Tuning a minibinder against an archaeal cupin

The target is an archaeal Cupin 2 conserved barrel domain protein.

Target sequence: MEVVRFNEMEEFNTPEGIMKPLFVSEKIAVIYLKIPAGLKVEPHSHPRDGAMIVTKGRVKLNDVELKAYDFAYISANFEVGMECEEKAEAILISVNPGYKSLDELKSILRRFEK

Starting binder: SDEEFVEAVIEVLDYLQDRFGLSADEMLELWDAVVEYVGEEDPELGEVLENSENQFLYYFFGFI

A model of the two together, with the target as the first chain:
């Protein structure tokens, strides 16, 4: 059993919001996301399955609004964009991520911060 | 177009990652090398790639 303390985890600024990586293994990655009001991410796709559960506020994925505790599973290669009118928060899950450790994910997230 | 160029570069990188089993760090190094190489040949296209780093990151490591 592996336990992660939310308040001990590092935060990273990205174009999709503030990301707090919580857990990384070869099977899944789990990231907490804080989304600023007015954020728009243009539709794009990637070769891995992902999921989102909203924890606060509302998030729009491809014209579908998700409110708190709504869940979306996003299949590999499915084109998805995101819009957020008001501040929101969500948990992101990546299935079989392109990275295998927390350190690798941090290296990737640092690229967003430049 | 610039968009078609960036997509073509990402397709080549996708092929290389699959063919050689490249790690996340190796992919980041490869992206940097490609941006530098293209910028030496065509500074304007090099800047296009550099400004498209987020598209590269989202494709290979993306969250949404």

All structures and binding effects here are computed, so however believable they seem, none has been measured.

Problem: What do D32Q, in the binder's second helix, and F63R, in its tail, do to the starting design?

Solution: The predicted effect is strongly negative, and the variant cannot be placed reliably on the target. Binder Asp32 had formed a salt bridge with target Arg111, while Phe63 lay among the target's Met19, Ile31, Tyr99, Leu105 and Leu109. Losing a charge pair and putting a charge into an oily pocket could both hurt.

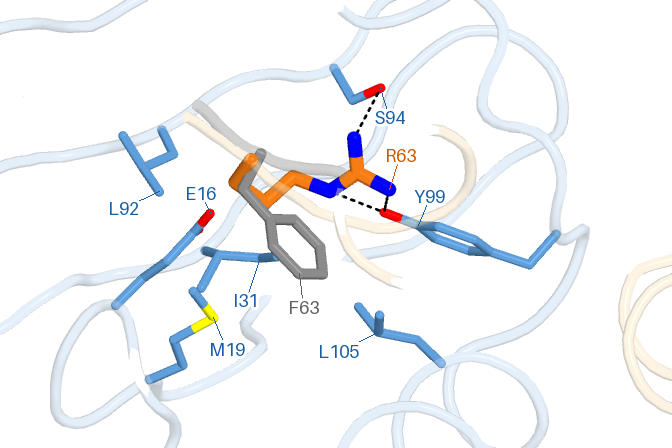
F63R near target Met19, Ile31 and Leu105, with the old side chain gray, the new one orange and target residues blue. These views use one predicted model apiece and draw its polar contacts as dashes; the text counts only contacts that most of the models share.

Problem: How do Y58F and Y59V, in the third helix, compare with the start?

Solution: The predicted effect is neutral, so neither is kept. Binder Phe58 retains the tyrosine's contacts with target Glu16 and Phe112, adding Pro15 and a backbone hydrogen bond to His46. Val59 only grazes target Pro47, where Tyr59 rested. A gain and a loss may cancel.

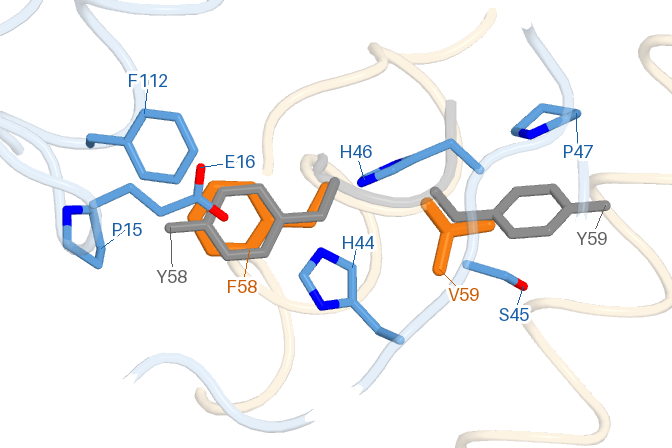
Y58F and Y59V beside target Pro15, Glu16, Pro47 and Phe112.

Problem: What if Y58F is paired with I64L, at the binder's last residue?

Solution: The predicted effect is positive, and this becomes the working design. Binder Phe58 behaves as before. Leu64 keeps the isoleucine's contact with target Met82 and its backbone hydrogen bond to His44, adds one to His46, and leaves Met52 and Leu92. Leucine's shape may seat the tail better, though neither swap is tested alone.

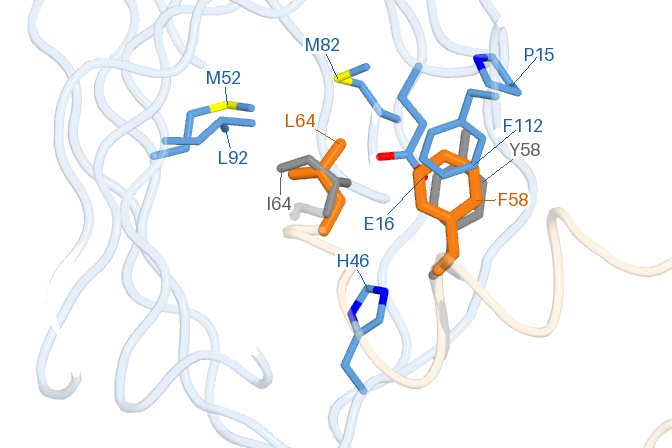
I64L and Y58F with target Pro15, His46, Met82 and Phe112.

Problem: How does the working design take L57M, F63Y and L64G?

Solution: The predicted effect is negative, with no dependable binding position, and the swaps are dropped. Binder Leu57, in the third helix, had leaned on target Arg111 and Phe112. Tyr63 brings a hydroxyl to a largely nonpolar site, and Gly64 removes the side chain that met target Met82. Any of these could be responsible.

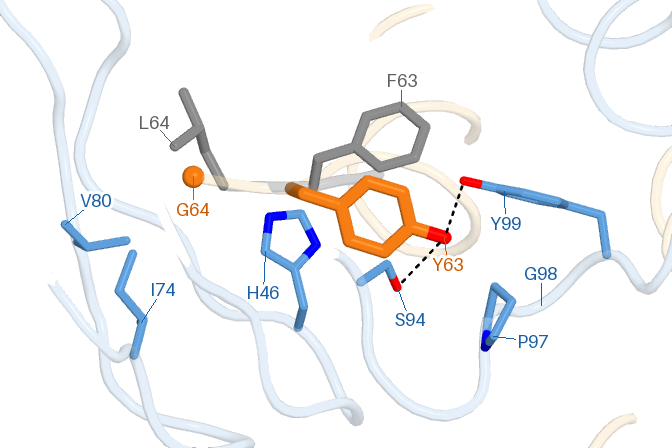
F63Y and L64G near target His46, Ser94 and Tyr99.

Problem: What comes of A24G, in the second helix, with N54D, in the third?

Solution: The prediction is essentially unchanged, and the working design stays. Binder Gly24 trades alanine's packing against target Tyr99 and Glu104 for backbone hydrogen bonds to Gly98 and Glu104. Asp54 stays against target Phe112 and pairs with Lys114, but binder Phe60 loses its backbone bond to target Arg48. New polar contacts need not bring a net gain.

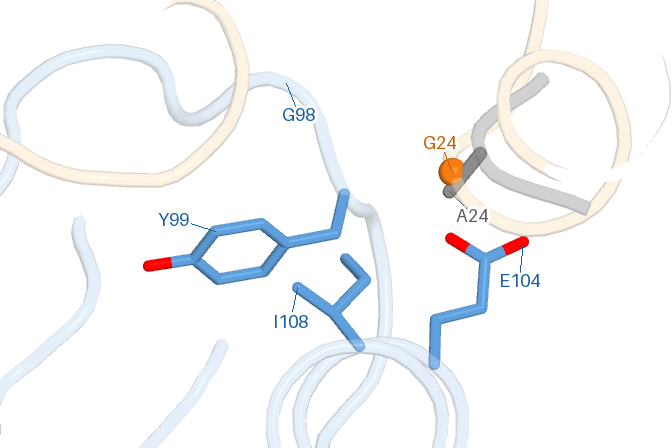
A24G beside target Gly98, Tyr99 and Glu104.

Problem: What happens with Q17H and F20Y in the first helix, S23T in the following loop and F60V in the third helix?

Solution: Together they have a positive predicted effect, and all are carried forward. Unlike the glutamine, binder His17 touches target Gly98 and hydrogen-bonds to its backbone. Val60 preserves the backbone bond to target Arg48, which evidently needs no aromatic ring. Binder position 20 still has no lasting contact, and position 23 still just brushes target Glu104. His17 is a plausible contributor, but is not isolated.

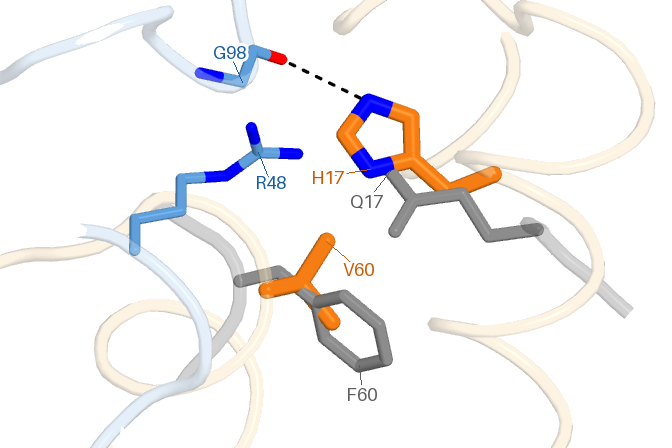
F60V and Q17H with target Arg48 and Gly98.

Problem: Do D14A and D18E, both in the first helix, make a difference?

Solution: Yes, the predicted effect is positive, and both join the working design. Binder Ala14 gives up the aspartate's faint touch on target Pro47, and Glu18 maintains the salt bridge with target Arg48. The contacts explain little, though the longer acid may reach more comfortably, and both new residues generally favor a helix more than aspartate does.

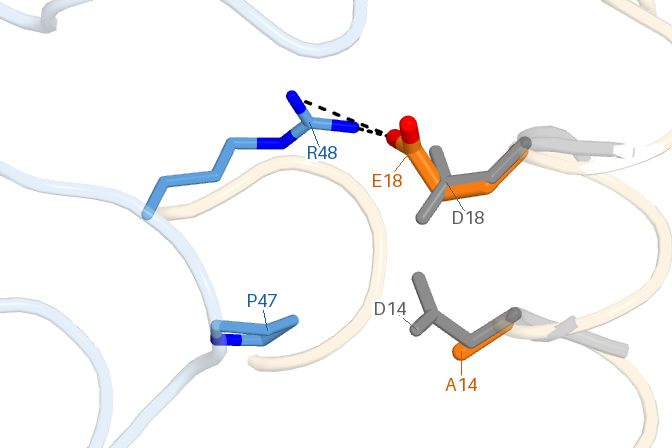
D18E and D14A near target Pro47 and Arg48.

Problem: What follows from F61S, at the end of the third helix, and F63T?

Solution: A large negative effect is predicted, and both are discarded. Binder Phe61 had covered target Gly98, Tyr99 and Ile108, whereas serine offers only a backbone hydrogen bond to Tyr99. Thr63 touches target Met19 and Leu92 but loses Leu105, Ile108, Leu109 and Phe112. Small polar side chains probably leave this hydrophobic surface underfilled.

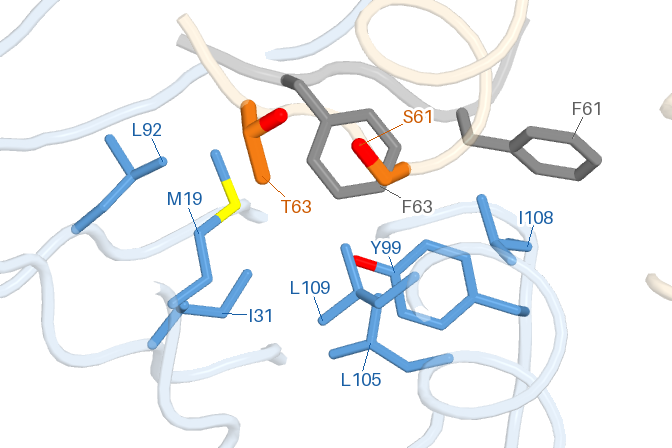
F63T and F61S among target Met19, Tyr99, Leu105, Ile108 and Leu109.

Problem: How does a variant with L28D, E53G and L64N fare?

Solution: Its predicted effect is sharply negative, with no credible complex, so it is set aside. Binder Leu28, in the second helix, had rested against target Arg111, and Glu53, in the third, formed a salt bridge with it. Leu64 touched target Glu16 and Met82. Replacing both leucines with polar residues and removing the acid plausibly weakens separate parts of the interface at once.

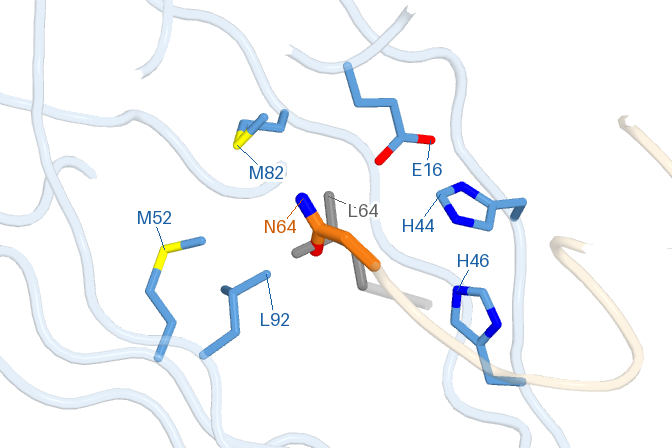
L64N near target Glu16, His46 and Met82.

Problem: What is the result of E18Y with F63L?

Solution: The predicted effect is strongly negative, and the working design stands. Binder Tyr18 lies against target Pro47 but cannot replace the salt bridge to Arg48. Of the phenylalanine's partners, Leu63 retains only target Phe112. This suggests that the pocket needs size and shape as well as oiliness, although the lost charge pair may share the blame.

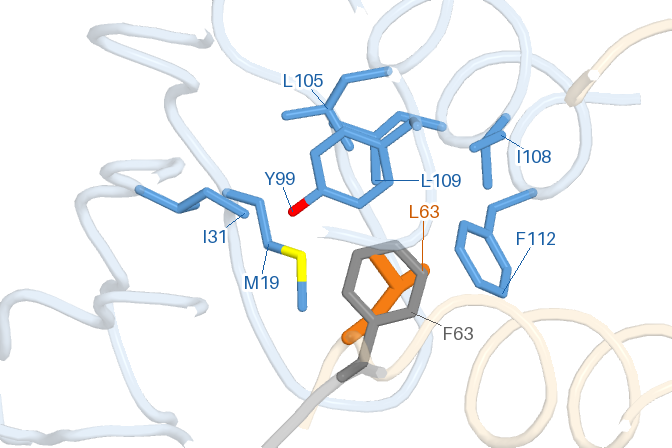
F63L with target Met19, Leu105, Ile108, Leu109 and Phe112.

Problem: What if A24G and N54D return, together with R19E in the first helix?

Solution: This time the predicted effect is positive, and all three are adopted. Binder Gly24 sheds alanine's packing on target Glu104 and Ile108 but keeps the backbone bond to Glu104. Neighboring Thr23 now hydrogen-bonds to that glutamate and touches target Lys100, perhaps because glycine lets the loop settle. Asp54 still meets target Phe112, and binder position 19 has no steady partner before or after. Since the working design has changed since the pair was neutral, R19E cannot simply take the credit.

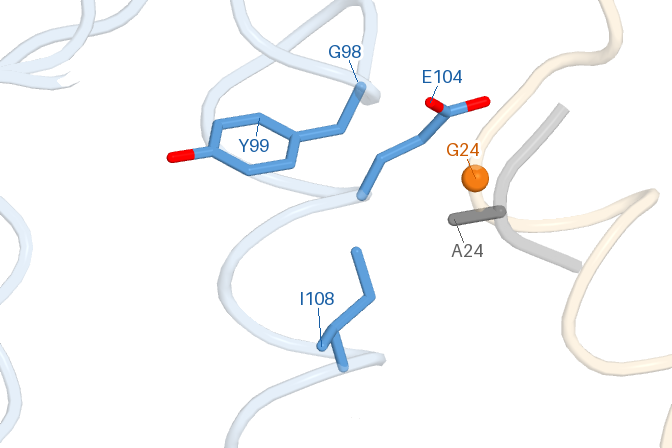
A24G beside target Tyr99, Glu104 and Ile108.

Problem: How do D25S, in the second helix, F61Y and F63R play out?

Solution: The predicted effect is heavily negative, so none is retained. Binder Ser25 removes a like-charge pairing with target Glu104. However, Tyr61 shifts from target Gly98, Tyr99 and Ile108 to Leu105 and Leu109, and Arg63 leaves the hydrophobic pocket for His46 and a salt bridge with Glu16. That bridge seems a poor substitute for a buried ring.

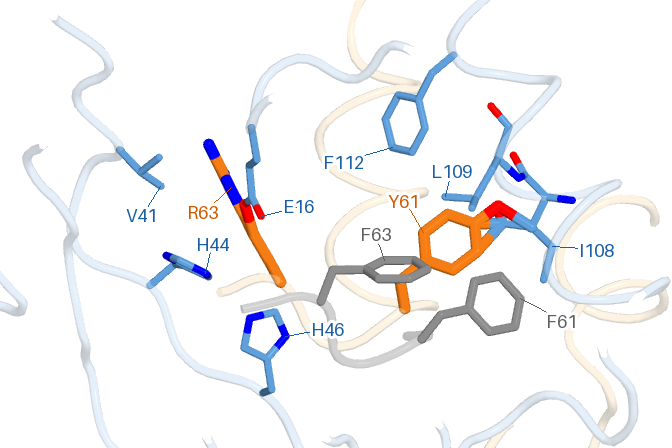
F63R and F61Y near target Glu16, His46, Ile108 and Leu109.

Problem: What do E18H and D25N do?

Solution: They have a negative predicted effect and are left behind. Binder Asn25 stays against target Glu104 without the aspartate's charge, but His18 loses the salt bridge to Arg48. Backbone bonds from binder Val60 to target Arg48 and from Gly62 to His46 also vanish. Any relief from repulsion appears to be outweighed.

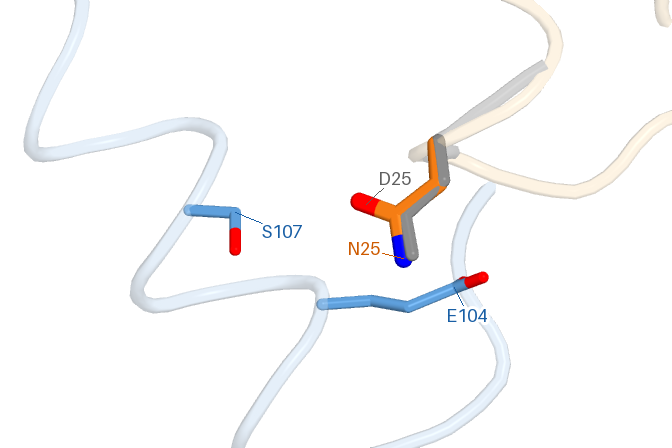
D25N next to target Glu104 and Ser107.

Problem: Where do the conservative swaps D25E and F58Y lead?

Solution: The predicted effect is negative, and the working design is unchanged. Binder Glu25 turns from target Glu104 to hydrogen-bond with Ser107, while Thr23 loses its hold on Lys100 and Glu104. Tyr58 meets the same target residues as phenylalanine: Pro15, Glu16 and Phe112. The disturbed loop is a possible cause, but a cost from the added hydroxyl cannot be excluded.

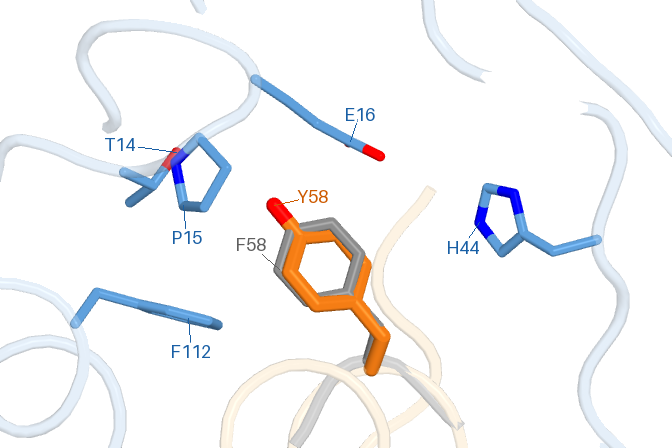
F58Y with target Pro15, Glu16 and Phe112.

Problem: What about D32W, L57F and Y59L?

Solution: The predicted effect is strongly negative, leaving the binding position uncertain, and the variant is dropped. Binder Trp32 cannot form aspartate's salt bridge with target Arg111. Phe57 may crowd target Arg111 and Phe112 where leucine fitted, and Leu59 removes the ring that lay along Ser45, His46 and Pro47. Their separate costs are unknown.

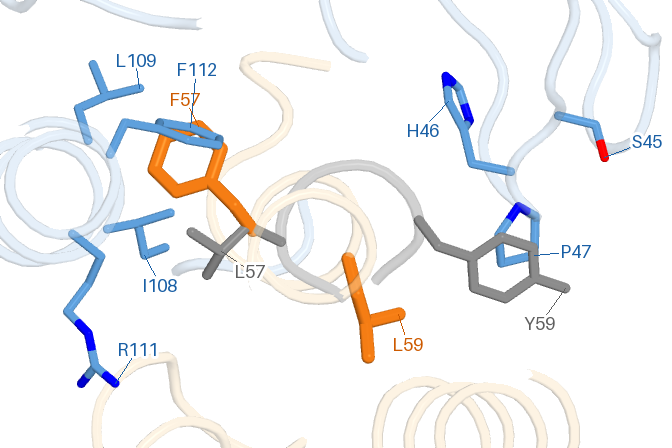
L57F and Y59L near target Pro47, Arg111 and Phe112, with the variant laid onto the earlier design's pose.

Problem: What happens with H17R, D25R and D54G?

Solution: No trustworthy complex emerges and the predicted effect is severely negative, so these swaps go no further. Binder His17 had bonded to target Gly98, and an arginine there might be repelled by nearby Arg48. Gly54 gives up contact with target Phe112 and may loosen the third helix. Arg25 could in principle attract target Glu104, but no benefit shows in this combination.

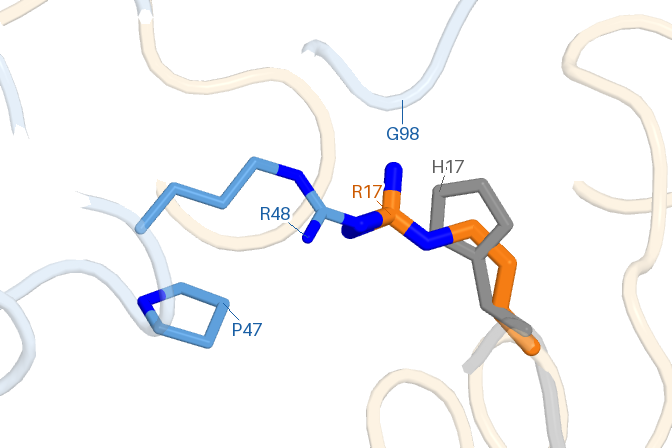
H17R near target Pro47, Arg48 and Gly98.

Problem: How does the design respond to V34T, in the second helix, with F58Y, V60I and L64I?

Solution: The predicted effect is negative and large, and nothing is kept. Binder position 34 stays clear of the target. Tyr58 adds a hydrogen bond to the backbone of target Glu16, and Ile64 regains His44, Met52 and Leu92. Meanwhile, binder positions 60 and 62 lose their backbone bonds to target Arg48 and His46. The tail may sit less well, but the contacts hardly explain so large a drop.

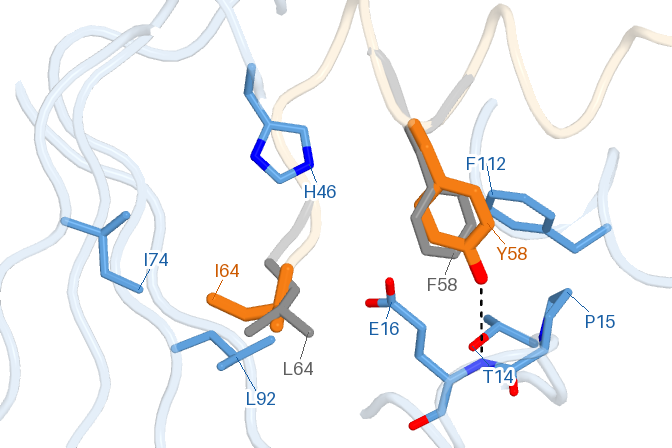
L64I and F58Y with target Glu16, His46, Leu92 and Phe112.

Problem: What is the outcome of T23K, D25E and F61W?

Solution: A strongly negative effect is predicted, and the working design remains. Binder Trp61 keeps phenylalanine's partners and hydrogen-bonds to the backbone of target Gly98, while His17 loses its own bond there. Lys23 trades the bond to target Glu104 for the Pro97 backbone, and Glu25 reaches Ser107. Binder Glu18 also loses its salt bridge to target Arg48. The bulkier residues may displace their neighbors.

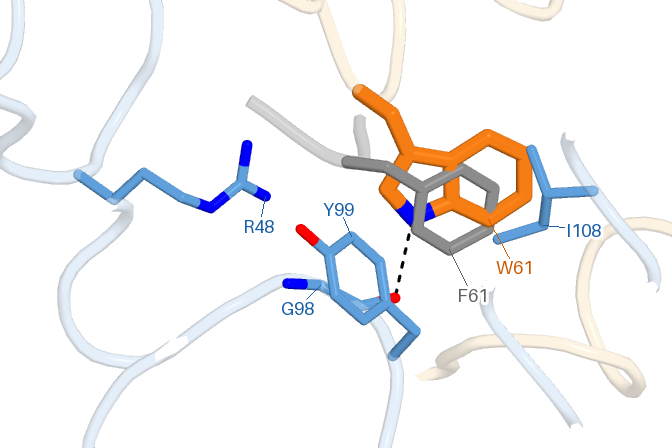
F61W among target Arg48, Gly98, Tyr99 and Ile108.

The best design overall carries D14A, Q17H, D18E, R19E, F20Y, S23T, A24G, N54D, Y58F, F60V and I64L. Its modelled interface is confident, and it is predicted to be far better than the start.

Final binder: SDEEFVEAVIEVLAYLHEEYGLTGDEMLELWDAVVEYVGEEDPELGEVLENSEDQFLFYVFGFL

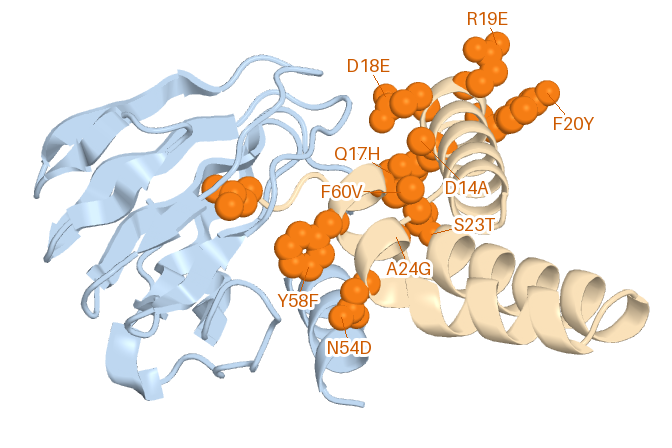
The final complex, with the target pale blue, the binder pale orange and side chains that differ from the start as orange spheres.

The predictions favor a hydrophobic center, though every lesson comes from combined swaps. Binder Phe63 fills the pocket of target Met19, Ile31, Leu105, Ile108, Leu109 and Phe112, and Phe61 covers Gly98, Tyr99 and Ile108. Every variant replacing either ring fares worse. Around them, the favored binder residues are Phe58 against target Pro15, Glu16 and Phe112, Tyr59 along Ser45 to Pro47, Leu64 against Met82, and Leu28 and Leu57 beside Arg111.

At the rim, the predictions favor acids facing the target's arginines: binder Glu18 for Arg48, and Asp32 and Glu53 for Arg111. They also favor binder His17 at target Gly98, a compact Thr23 and Gly24 beside Glu104, and intact backbone bonds from Val60 and Gly62 to target Arg48 and His46. They discourage charged, small or polar residues in the center, sacrificing salt bridges, and adding bulk merely to gain contacts. Even binder Asp25, despite its like charge beside target Glu104, is not replaced in any improved variant.